The binder covers a patch of a bacterial IclR-ED domain-containing protein where helices and loops meet, presenting hydrophobic side chains, lysines and exposed backbone. It is a nanobody, numbered sequentially along its chain rather than by an antibody scheme. All structures and changes in binding described here come from computation, not measurement.

The target sequence is MALYSRVGSVFPYLHAVSVGKVYLSLMSEEKRHQVIQKIGLPAITKYTITDPETLEAELMQTKTCCFGFEDQELREGVRRIADPIFNFSGKHVGCIGMSASIFNFDLKDKKKYGEMVANAARKTSADMGYQSNNGPA

The starting nanobody is QVQLAESGGGLVQPGGSLRLSCSASGGIDGIDIMGWYRQAPGKQRELVASIPLIGIPTTNYADSVKGRFTISRDNVEKRVYLEMNNLKPEDTAVYYCNALKNLEDYWGQGTQVTVSS

Co-folded model of the target and the binder:
């Protein structure tokens, strides 16, 4: 697993990377639309989400499930998961992520790996003094 | 803090050309994308063109300027240019340089472009 403390490490393709989807899902709707207008939704692979309505639905899933997921959207053959980390004041300060080849990450295991990364992110946030809501572990 | 300086504005006849330049200084490491916005009197500021400074340089243009304006970059100097060709009276506006760093916008003071016959 890797720590991502700065958005610049995944810019400019926020829509195509798991960490970027976490950042986009946590923005206000107004800020998100401004950022998307500036960067666009370029197709990087044939799997990249390039339709704004499809992306919005994906970001609602990201917010609801508490992890970002990318299925070959930046690089063919690679899947990634990311979860936000928060500090003691409740501010989003980065992400914990994992990447794997599609040979080591079967889609049927998405929820299992998502929960594993979410648990690591919660532990990191707790170490930073974050008092999480009462959501499931 | 990022500071942006624009130059190259002025008065030009319709069909003419101008080249705007913007340089960034102060805290320039970590700028992700730069671009140009414009604001005509009584109108909202609108995106003209943008170019990433990292990754693949996927440019974006407003539909009203496609084929006439070209954005380019110098990543070493953190400088962007806007080549404006076939200018029209409706291109008259104050043009602002913009930089996005860690999802925070930074703005220049603006440079006036006036297209008048």
């Amino acid at each position: 697993m890797a720590l991502y403390s700065r958005v610049g490490s995944v810019f400019p393709y926020l829509h195509a990377v798991s960490v970027g989807k976490v950042y986009l899902s946590l923005m206000s709707e107004e800020k998100r639309h401004q950022v998307i207008q500036k960067i666009g939704l370029p197709a990087i692979t044939k799997y990249t989400i390039t339709d704004p309505e499809t992306l919005e639905a994906e970001l609602m899933q990201t917010k609801t499930c508490c992890f970002g997921f990318e299925d070959q959207e930046l690089r063919e053959g690679v899947r990634r998961i990311a979860d936000p980390i928060f500090n003691f004041s409740g501010k989003h300060v980065g992400c914990i992520g994992m990447s794997a080849s599609i040979f080591n990450f079967d889609l049927k295991d998405k929820k299992k790996y998502g929960e594993m990364v979410a648990n690591a992110a919660r532990k990191t946030s707790a170490d930073m003094g974050y008092q999480s809501n009462n959501g499931p572990a | 803090q990022v500071q942006l300086a624009e130059s190259g504005g002025g008065l030009v006849q319709p069909g003419g050309s101008l080249r705007l330049s913007c340089s960034a200084s102060g805290g320039i490491d970590g700028i992700d994308i730069m671009g140009w916005y414009r604001q005509a009197p009584g109108k909202q500021r609108e995106l003209v063109a943008s170019i990433p400074l990292i990754g693949i340089p996927t440019t974006n243009y407003a539909d009203s300027v496609k084929g006439r304006f070209t954005i380019s970059r110098d990543n070493v100097e953190k400088r962007v240019y806007l080549e404006m060709n076939n200018l029209k009276p409706e291109d008259t506006a104050v043009y602002y340089c913009n930089a996005l760093k860690n999802l925070e916008d930074y703005w220049g003071q603006g440079t006036q472009v006036t297209v008048s016959s």

At the outset, binder Asp32, Ile33, Pro52 and Ile54 lie against the target loop bearing Phe11 and Pro12. On a neighbouring target helix, Lys38 receives hydrogen bonds from binder Ser50, Asn60 and Asn98 and a salt bridge from Asp105. Each round alters the best design so far, called the parent.

Introducing P52N+I56G+L103D into the binder sharply lowers its predicted affinity, and no reliable complex emerges. In the parent, Leu103 of CDR3 rests against target Val7, Tyr23 and Met27, while in CDR2 Pro52 meets target Pro12 and Ile56 grazes Tyr13. Placing aspartate on the largely hydrophobic surface under Leu103 is plausibly costly, although the CDR2 substitutions may contribute.

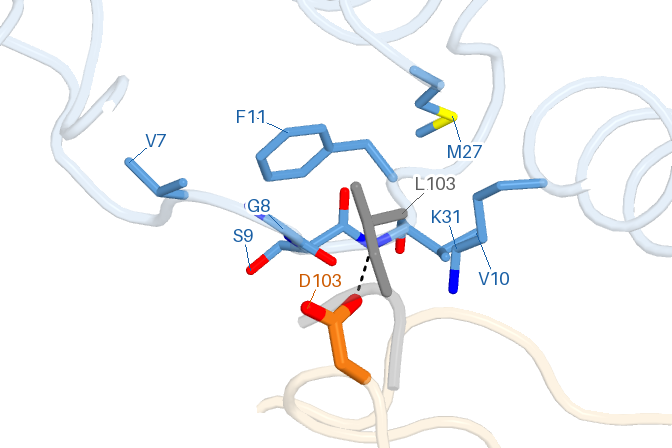
L103D is shown near target Val7, Phe11, Met27 and Lys31, with the old side chain gray, the new one orange and target residues blue. The close-ups each come from a single predicted structure, whose polar contacts are dashed; a bond that most other predictions lack is treated as absent in the text.

Consider next I54K+I56P, which is predicted to help binding and becomes the parent. Binder Ile54 lies against target Phe11, whereas its lysine replacement only brushes Gly8 and Pro12. Position 56 skims target Tyr13 both before and after. These contacts do not explain the gain, though proline may stiffen CDR2.

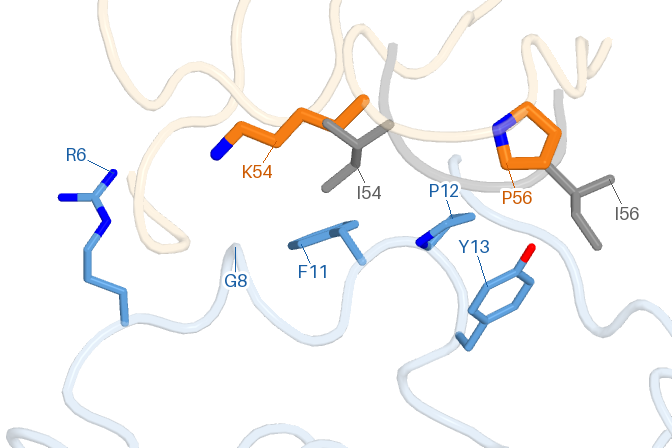
I54K+I56P is shown with target Gly8, Phe11, Pro12 and Tyr13.

Next to the parent, the D32N+S50G variant is expected to bind far worse, and it cannot be placed dependably on the target. Asp32 in CDR1 normally contacts target Phe11, and Ser50 hydrogen-bonds to the backbone of Lys38. Glycine removes that hydroxyl and asparagine removes a charge; either loss could matter.

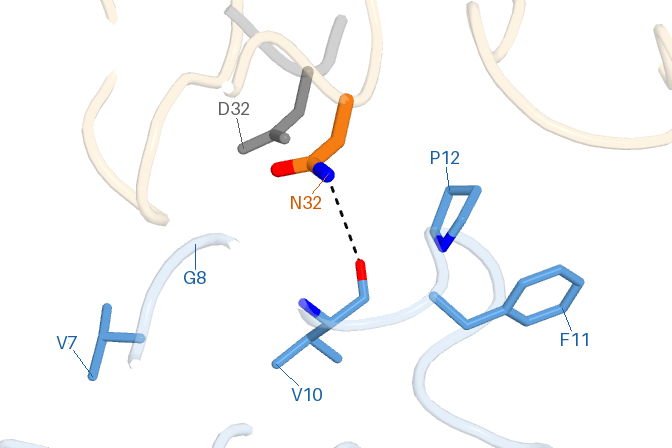
D32N is shown beside target Gly8, Phe11 and Pro12.

Judged against the parent, the K54F+P56G+L100P+D105G variant has a much looser modelled hold, with no settled position. The parent's Lys54 and Pro56 make only glancing contacts, but Leu100 lies on target Phe11 and Asp105 pairs with Lys31 and Lys38. Removing those salt bridges while forcing a proline into CDR3 is the likelier source of harm.

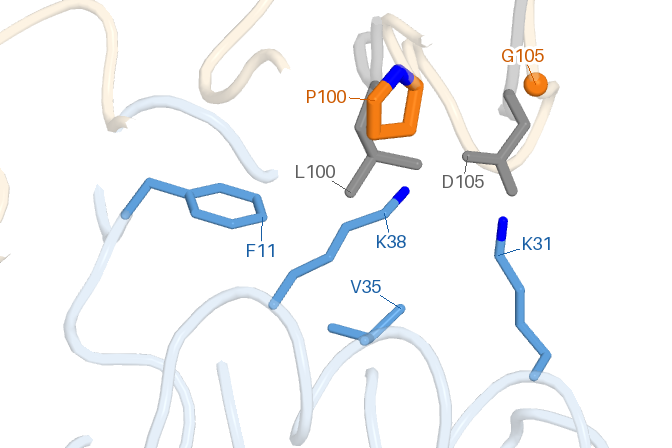
L100P+D105G is overlaid on the parent's pose near target Phe11, Lys31, Val35 and Lys38.

The P52W+L100M+N102E variant, built from the same parent, is the stronger predicted binder and is carried forward. Where binder Pro52 now only grazes target Pro12, tryptophan spreads over Pro12, Tyr13 and Pro42 and hydrogen-bonds to the Ile39 backbone. Its broad ring and indole NH appear well suited to this mix of flat side chains and exposed backbone.

Met100 keeps leucine's contact with target Phe11 and also reaches Lys38. Glu102 settles against target Gly8, whereas asparagine only brushes Arg6 and Val7. Binder Lys54 also gains a hydrogen bond to the Phe11 backbone, so the benefit cannot be assigned to one substitution.

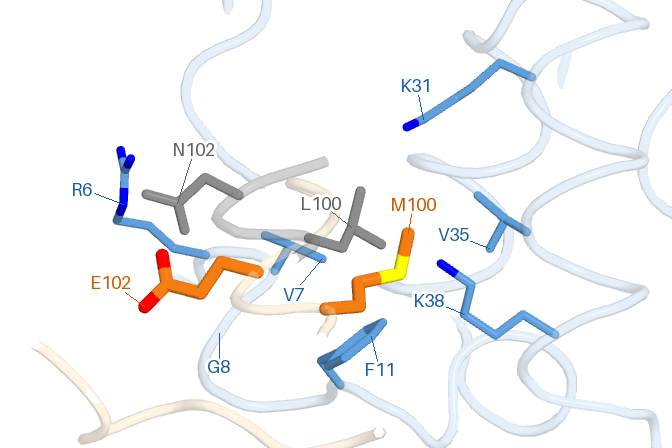
L100M+N102E is shown with target Arg6, Gly8, Phe11 and Lys38.

Introducing I33V+W52K greatly reduces predicted affinity and leaves the binding mode unresolved. The parent's Ile33 touches target Phe11, Lys38 and Ile39, and valine offers less reach. Lysine at 52 lacks the ring that spans target Pro12, Tyr13 and Pro42, so both substitutions probably thin the centre of the interface.

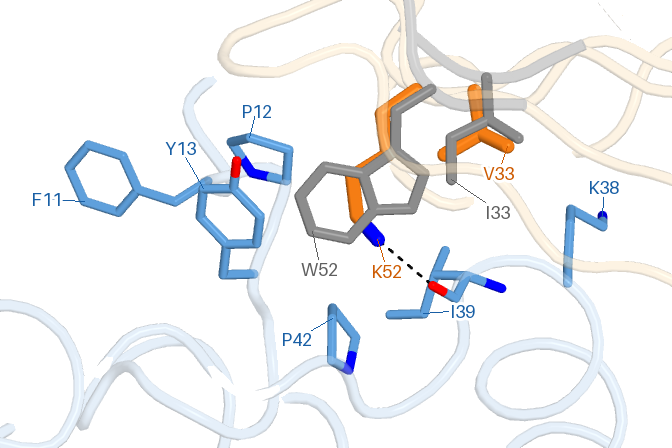
I33V+W52K is shown among target Phe11, Pro12, Tyr13, Lys38, Ile39 and Pro42.

The next round tests D32E+S50A+K54N+L103W, which is predicted to hurt binding badly. Glu32 leaves target Phe11, Ala50 cannot hydrogen-bond to Lys38, and Asn54 moves its backbone bond from Phe11 to Gly8. Trp103 retains target Met27 and Val35 but exchanges Val7 and Phe11 for Leu14. Binder Ile33 also loses Phe11, and Trp52 its bond to Ile39, suggesting that the larger side chains may push the binder out of register.

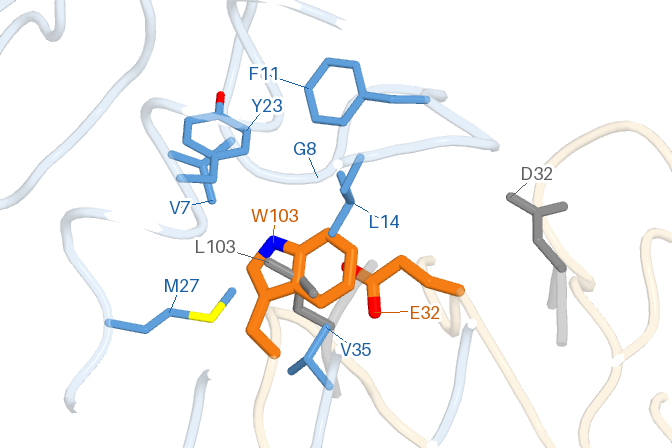
D32E+L103W is shown with target Gly8, Phe11, Leu14, Met27 and Val35.

Compared with the parent, P56Y+M100A is computed to bind far worse. Tyr56 makes no lasting contact in place of proline's light touch on target Tyr13. Ala100 loses target Phe11 and scarcely reaches Lys38, while binder Asp32 and Ile33 also come away from Phe11. A long side chain at 100 may therefore help seat its neighbours.

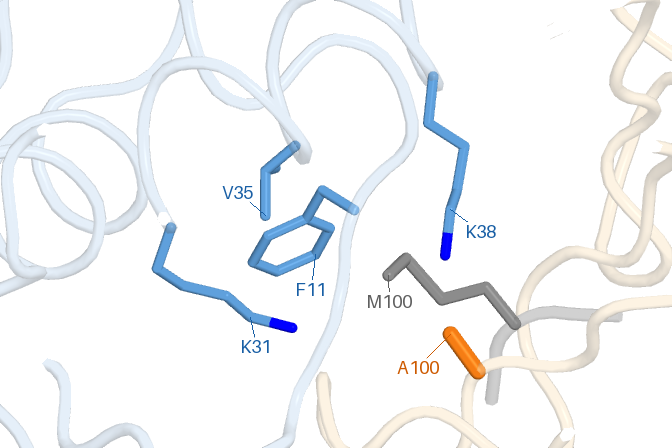
M100A is shown near target Phe11, Val35 and Lys38.

The expected hold of I33F+G55D+L103D+D105N is much looser than the parent's, and no credible complex forms. Aspartate again replaces Leu103, which here covers target Val7, Phe11, Met27 and Val35, and Asn105 gives up the charge that pairs with Lys31 and Lys38. Phe33 may also crowd the space between target Phe11 and Ile39, and Asp55 adds charge where glycine skims Tyr13.

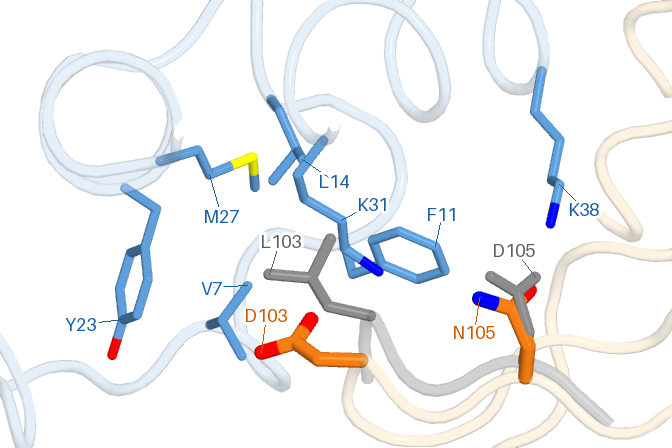
L103D+D105N is overlaid on the parent's pose near target Val7, Phe11, Met27, Lys31 and Lys38.

Derived from that parent, I33L+S50Y+T58Y+L103M is predicted to be the stronger binder and takes its place. Tyr50 exchanges serine's backbone hydrogen bond for direct packing against target Lys38, whose long aliphatic stem can suit an aromatic ring. Tyr58 extends threonine's contact with target Pro42 to Ile44.

Leu33 keeps target Phe11 and Lys38 but releases Ile39. Met103 keeps Phe11 and Val35 but releases Val7, Met27 and a backbone bond to Lys31. Binder Asn60 shifts its hydrogen bonding to the Gln37 backbone. The added aromatic surface may outweigh the losses, although no substitution is tested alone.

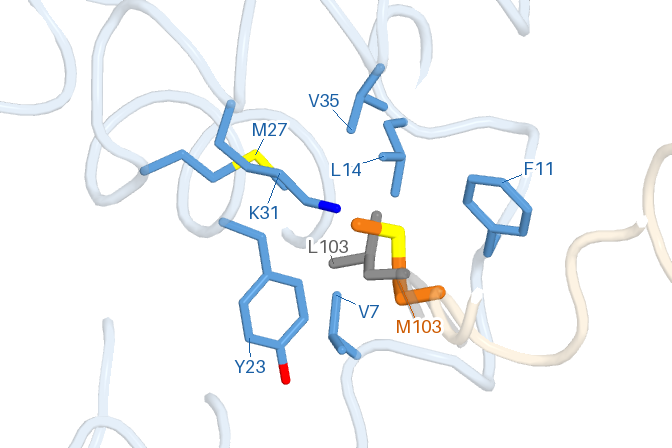
L103M is shown with target Val7, Phe11, Met27, Lys31 and Val35.

Introducing M100V+E102I lowers predicted affinity steeply, leaving the binder's placement uncertain. In this parent, Glu102 forms a salt bridge with target Arg6, which isoleucine cannot preserve. Valine is shorter than methionine and probably cannot bridge target Phe11 and Lys38, so hydrophobicity alone seems insufficient.

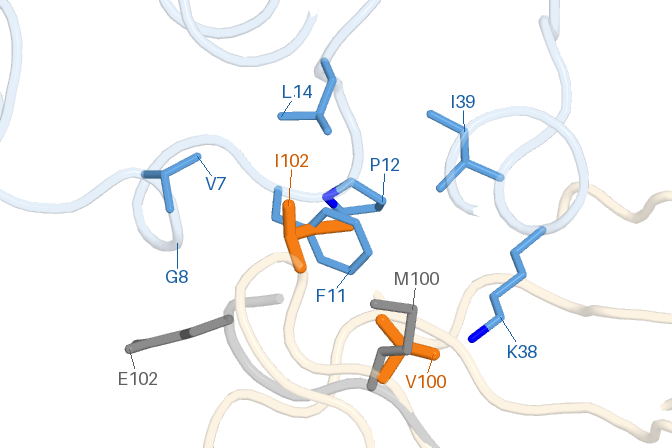
M100V+E102I is overlaid on the parent's pose near target Val7, Gly8, Phe11 and Lys38.

Turning to Y50S+Y58A, the prediction is that it hurts binding severely. Ser50 recovers its hydrogen bond to the target Lys38 backbone, but Ala58 abandons Pro42 and Ile44 for Tyr13, and binder Asp32 and Leu33 lose Phe11. Since serine serves in earlier parents, the result suggests that the tyrosines matter in this setting, jointly or singly.

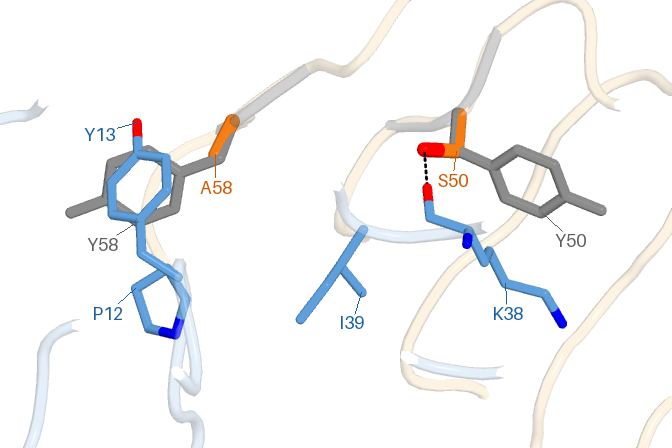
Y50S+Y58A is shown near target Pro12, Tyr13, Lys38 and Ile39, with the parent overlaid on the variant's pose.

Beside the parent, L33N+G55Y+P56F+N98G is expected to bind far worse and finds no dependable orientation. Asn33 puts a polar group where leucine meets target Phe11 and Lys38, and Gly98 removes a hydrogen bond to that lysine. The rings at 55 and 56 replace residues that only skim target Tyr13 and may disturb the turn of CDR2.

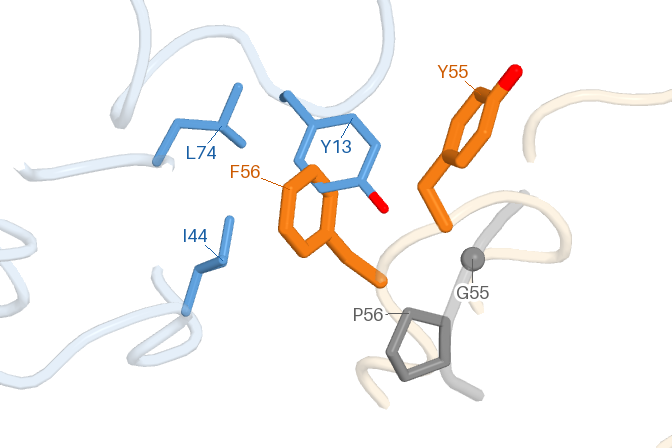
G55Y+P56F is overlaid on the parent's pose near target Tyr13, Ile44 and Leu74.

Judged against the parent, Y50F+N98Y has a far looser predicted grip, again without a trustworthy complex. Both positions face target Lys38. Phenylalanine keeps the ring at 50, whereas tyrosine at 98 replaces a compact hydrogen-bonding amide with a bulky group. Crowding at 98 is the likelier cause, though the lost hydroxyl at 50 could matter.

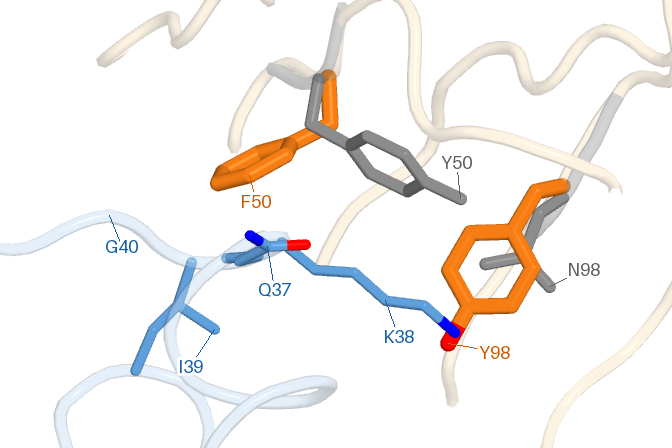
Y50F+N98Y is overlaid on the parent's pose near target Gln37, Lys38, Ile39 and Gly40.

The W52R+E102T+M103L variant is modelled as much the weaker binder. Arg52 only brushes target Pro12 and Tyr13, losing tryptophan's hold on Ile39 and Pro42, and binder Lys54 loses its bond to Phe11. Thr102 forfeits the Arg6 salt bridge. Leu103 moves from target Phe11 and Val35 toward Tyr23 and Met27; as earlier parents tolerate leucine, the other two substitutions are more suspect.

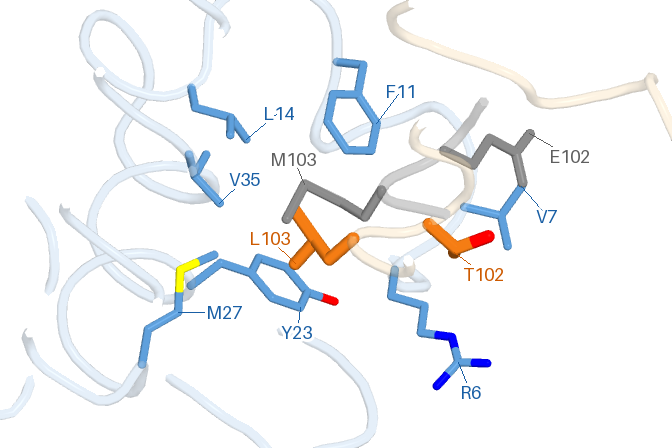
E102T+M103L is shown with target Arg6, Phe11, Tyr23, Met27 and Val35.

Introducing D32A+Y50N+Y58F+D105T greatly lowers predicted affinity and moves the binder to a different site. Ala32 has no steady partner, Asn50 grazes target Ile96 and Thr124, Phe58 lies over Gly97 to Ser99, and Thr105 meets Lys123 and Asp127. Losing both the ring and the salt bridge at target Lys38 may be what releases the original site.

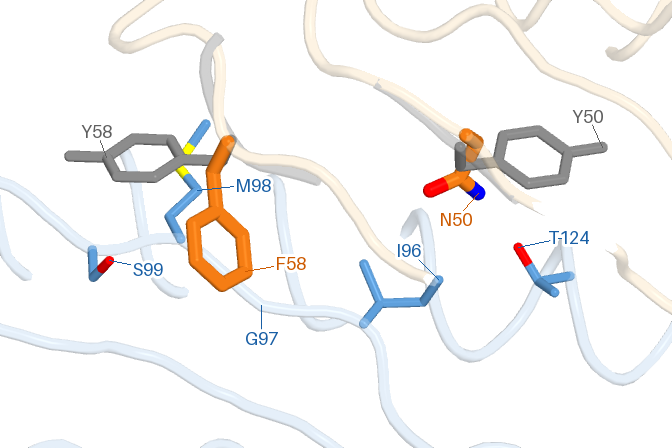
Y50N+Y58F is shown near target Ile96, Gly97, Met98, Ser99 and Thr124, with the parent overlaid on the variant's pose.

Consider L33P+G55V+Y58R+N98L, which is predicted to hurt binding heavily and yields no convincing complex. Leu98 cannot hydrogen-bond to target Lys38, and Arg58 replaces the ring lying on Pro42 and Ile44. Proline may distort CDR1 where Leu33 meets target Phe11 and Lys38, while valine restricts the flexible glycine position near Tyr13.

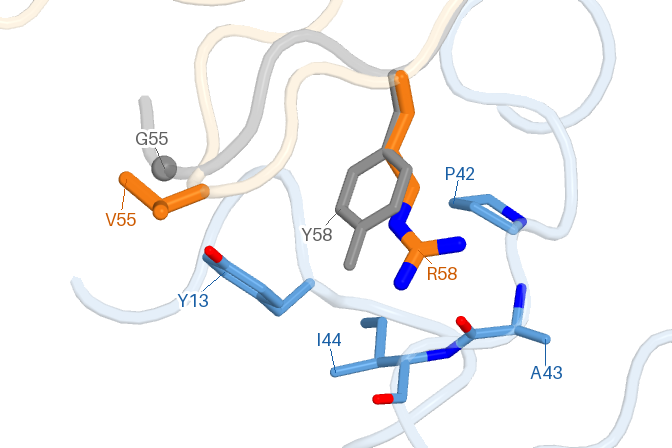
G55V+Y58R is overlaid on the parent's pose near target Tyr13, Pro42, Ala43 and Ile44.

The best design overall is the parent established in round ten, carrying I33L+S50Y+P52W+I54K+I56P+T58Y+L100M+N102E+L103M. It is predicted to bind far better than the starting nanobody, with a confidently modelled interface.

Its sequence is QVQLAESGGGLVQPGGSLRLSCSASGGIDGIDLMGWYRQAPGKQRELVAYIWLKGPPYTNYADSVKGRFTISRDNVEKRVYLEMNNLKPEDTAVYYCNAMKEMEDYWGQGTQVTVSS

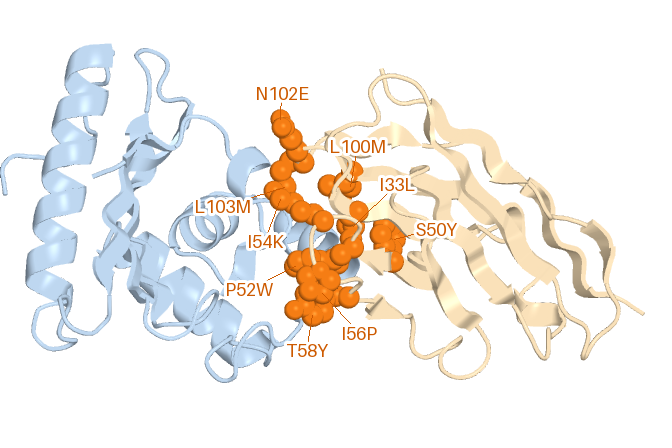
The final complex is shown with the target pale blue, the binder pale orange and side chains that differ from the start as orange spheres.

The predictions favor a binder that encloses target Phe11 and Lys38 together. Medium-to-long aliphatic side chains suit this task: leucine or isoleucine at binder position 33, and methionine or leucine at 100 and 103, with Asp32 alongside Phe11. Around Lys38, they favor Tyr50 for packing, Asn98 for hydrogen bonding and Asp105 for charge pairing, supported by framework Tyr37 and Leu47. Trp52 and Tyr58 cover the target loops at Pro12, Tyr13, Pro42 and Ile44, while Lys54 bonds to the Phe11 backbone and Glu102 complements Arg6.

The predictions disfavor aspartate or tryptophan at 103, short side chains at 100, basic residues at 52, bulky additions at 55 and 56, and the loss of Asp32, Asn98, Glu102 or Asp105. Because every round combines substitutions, these preferences remain inferences rather than isolated effects.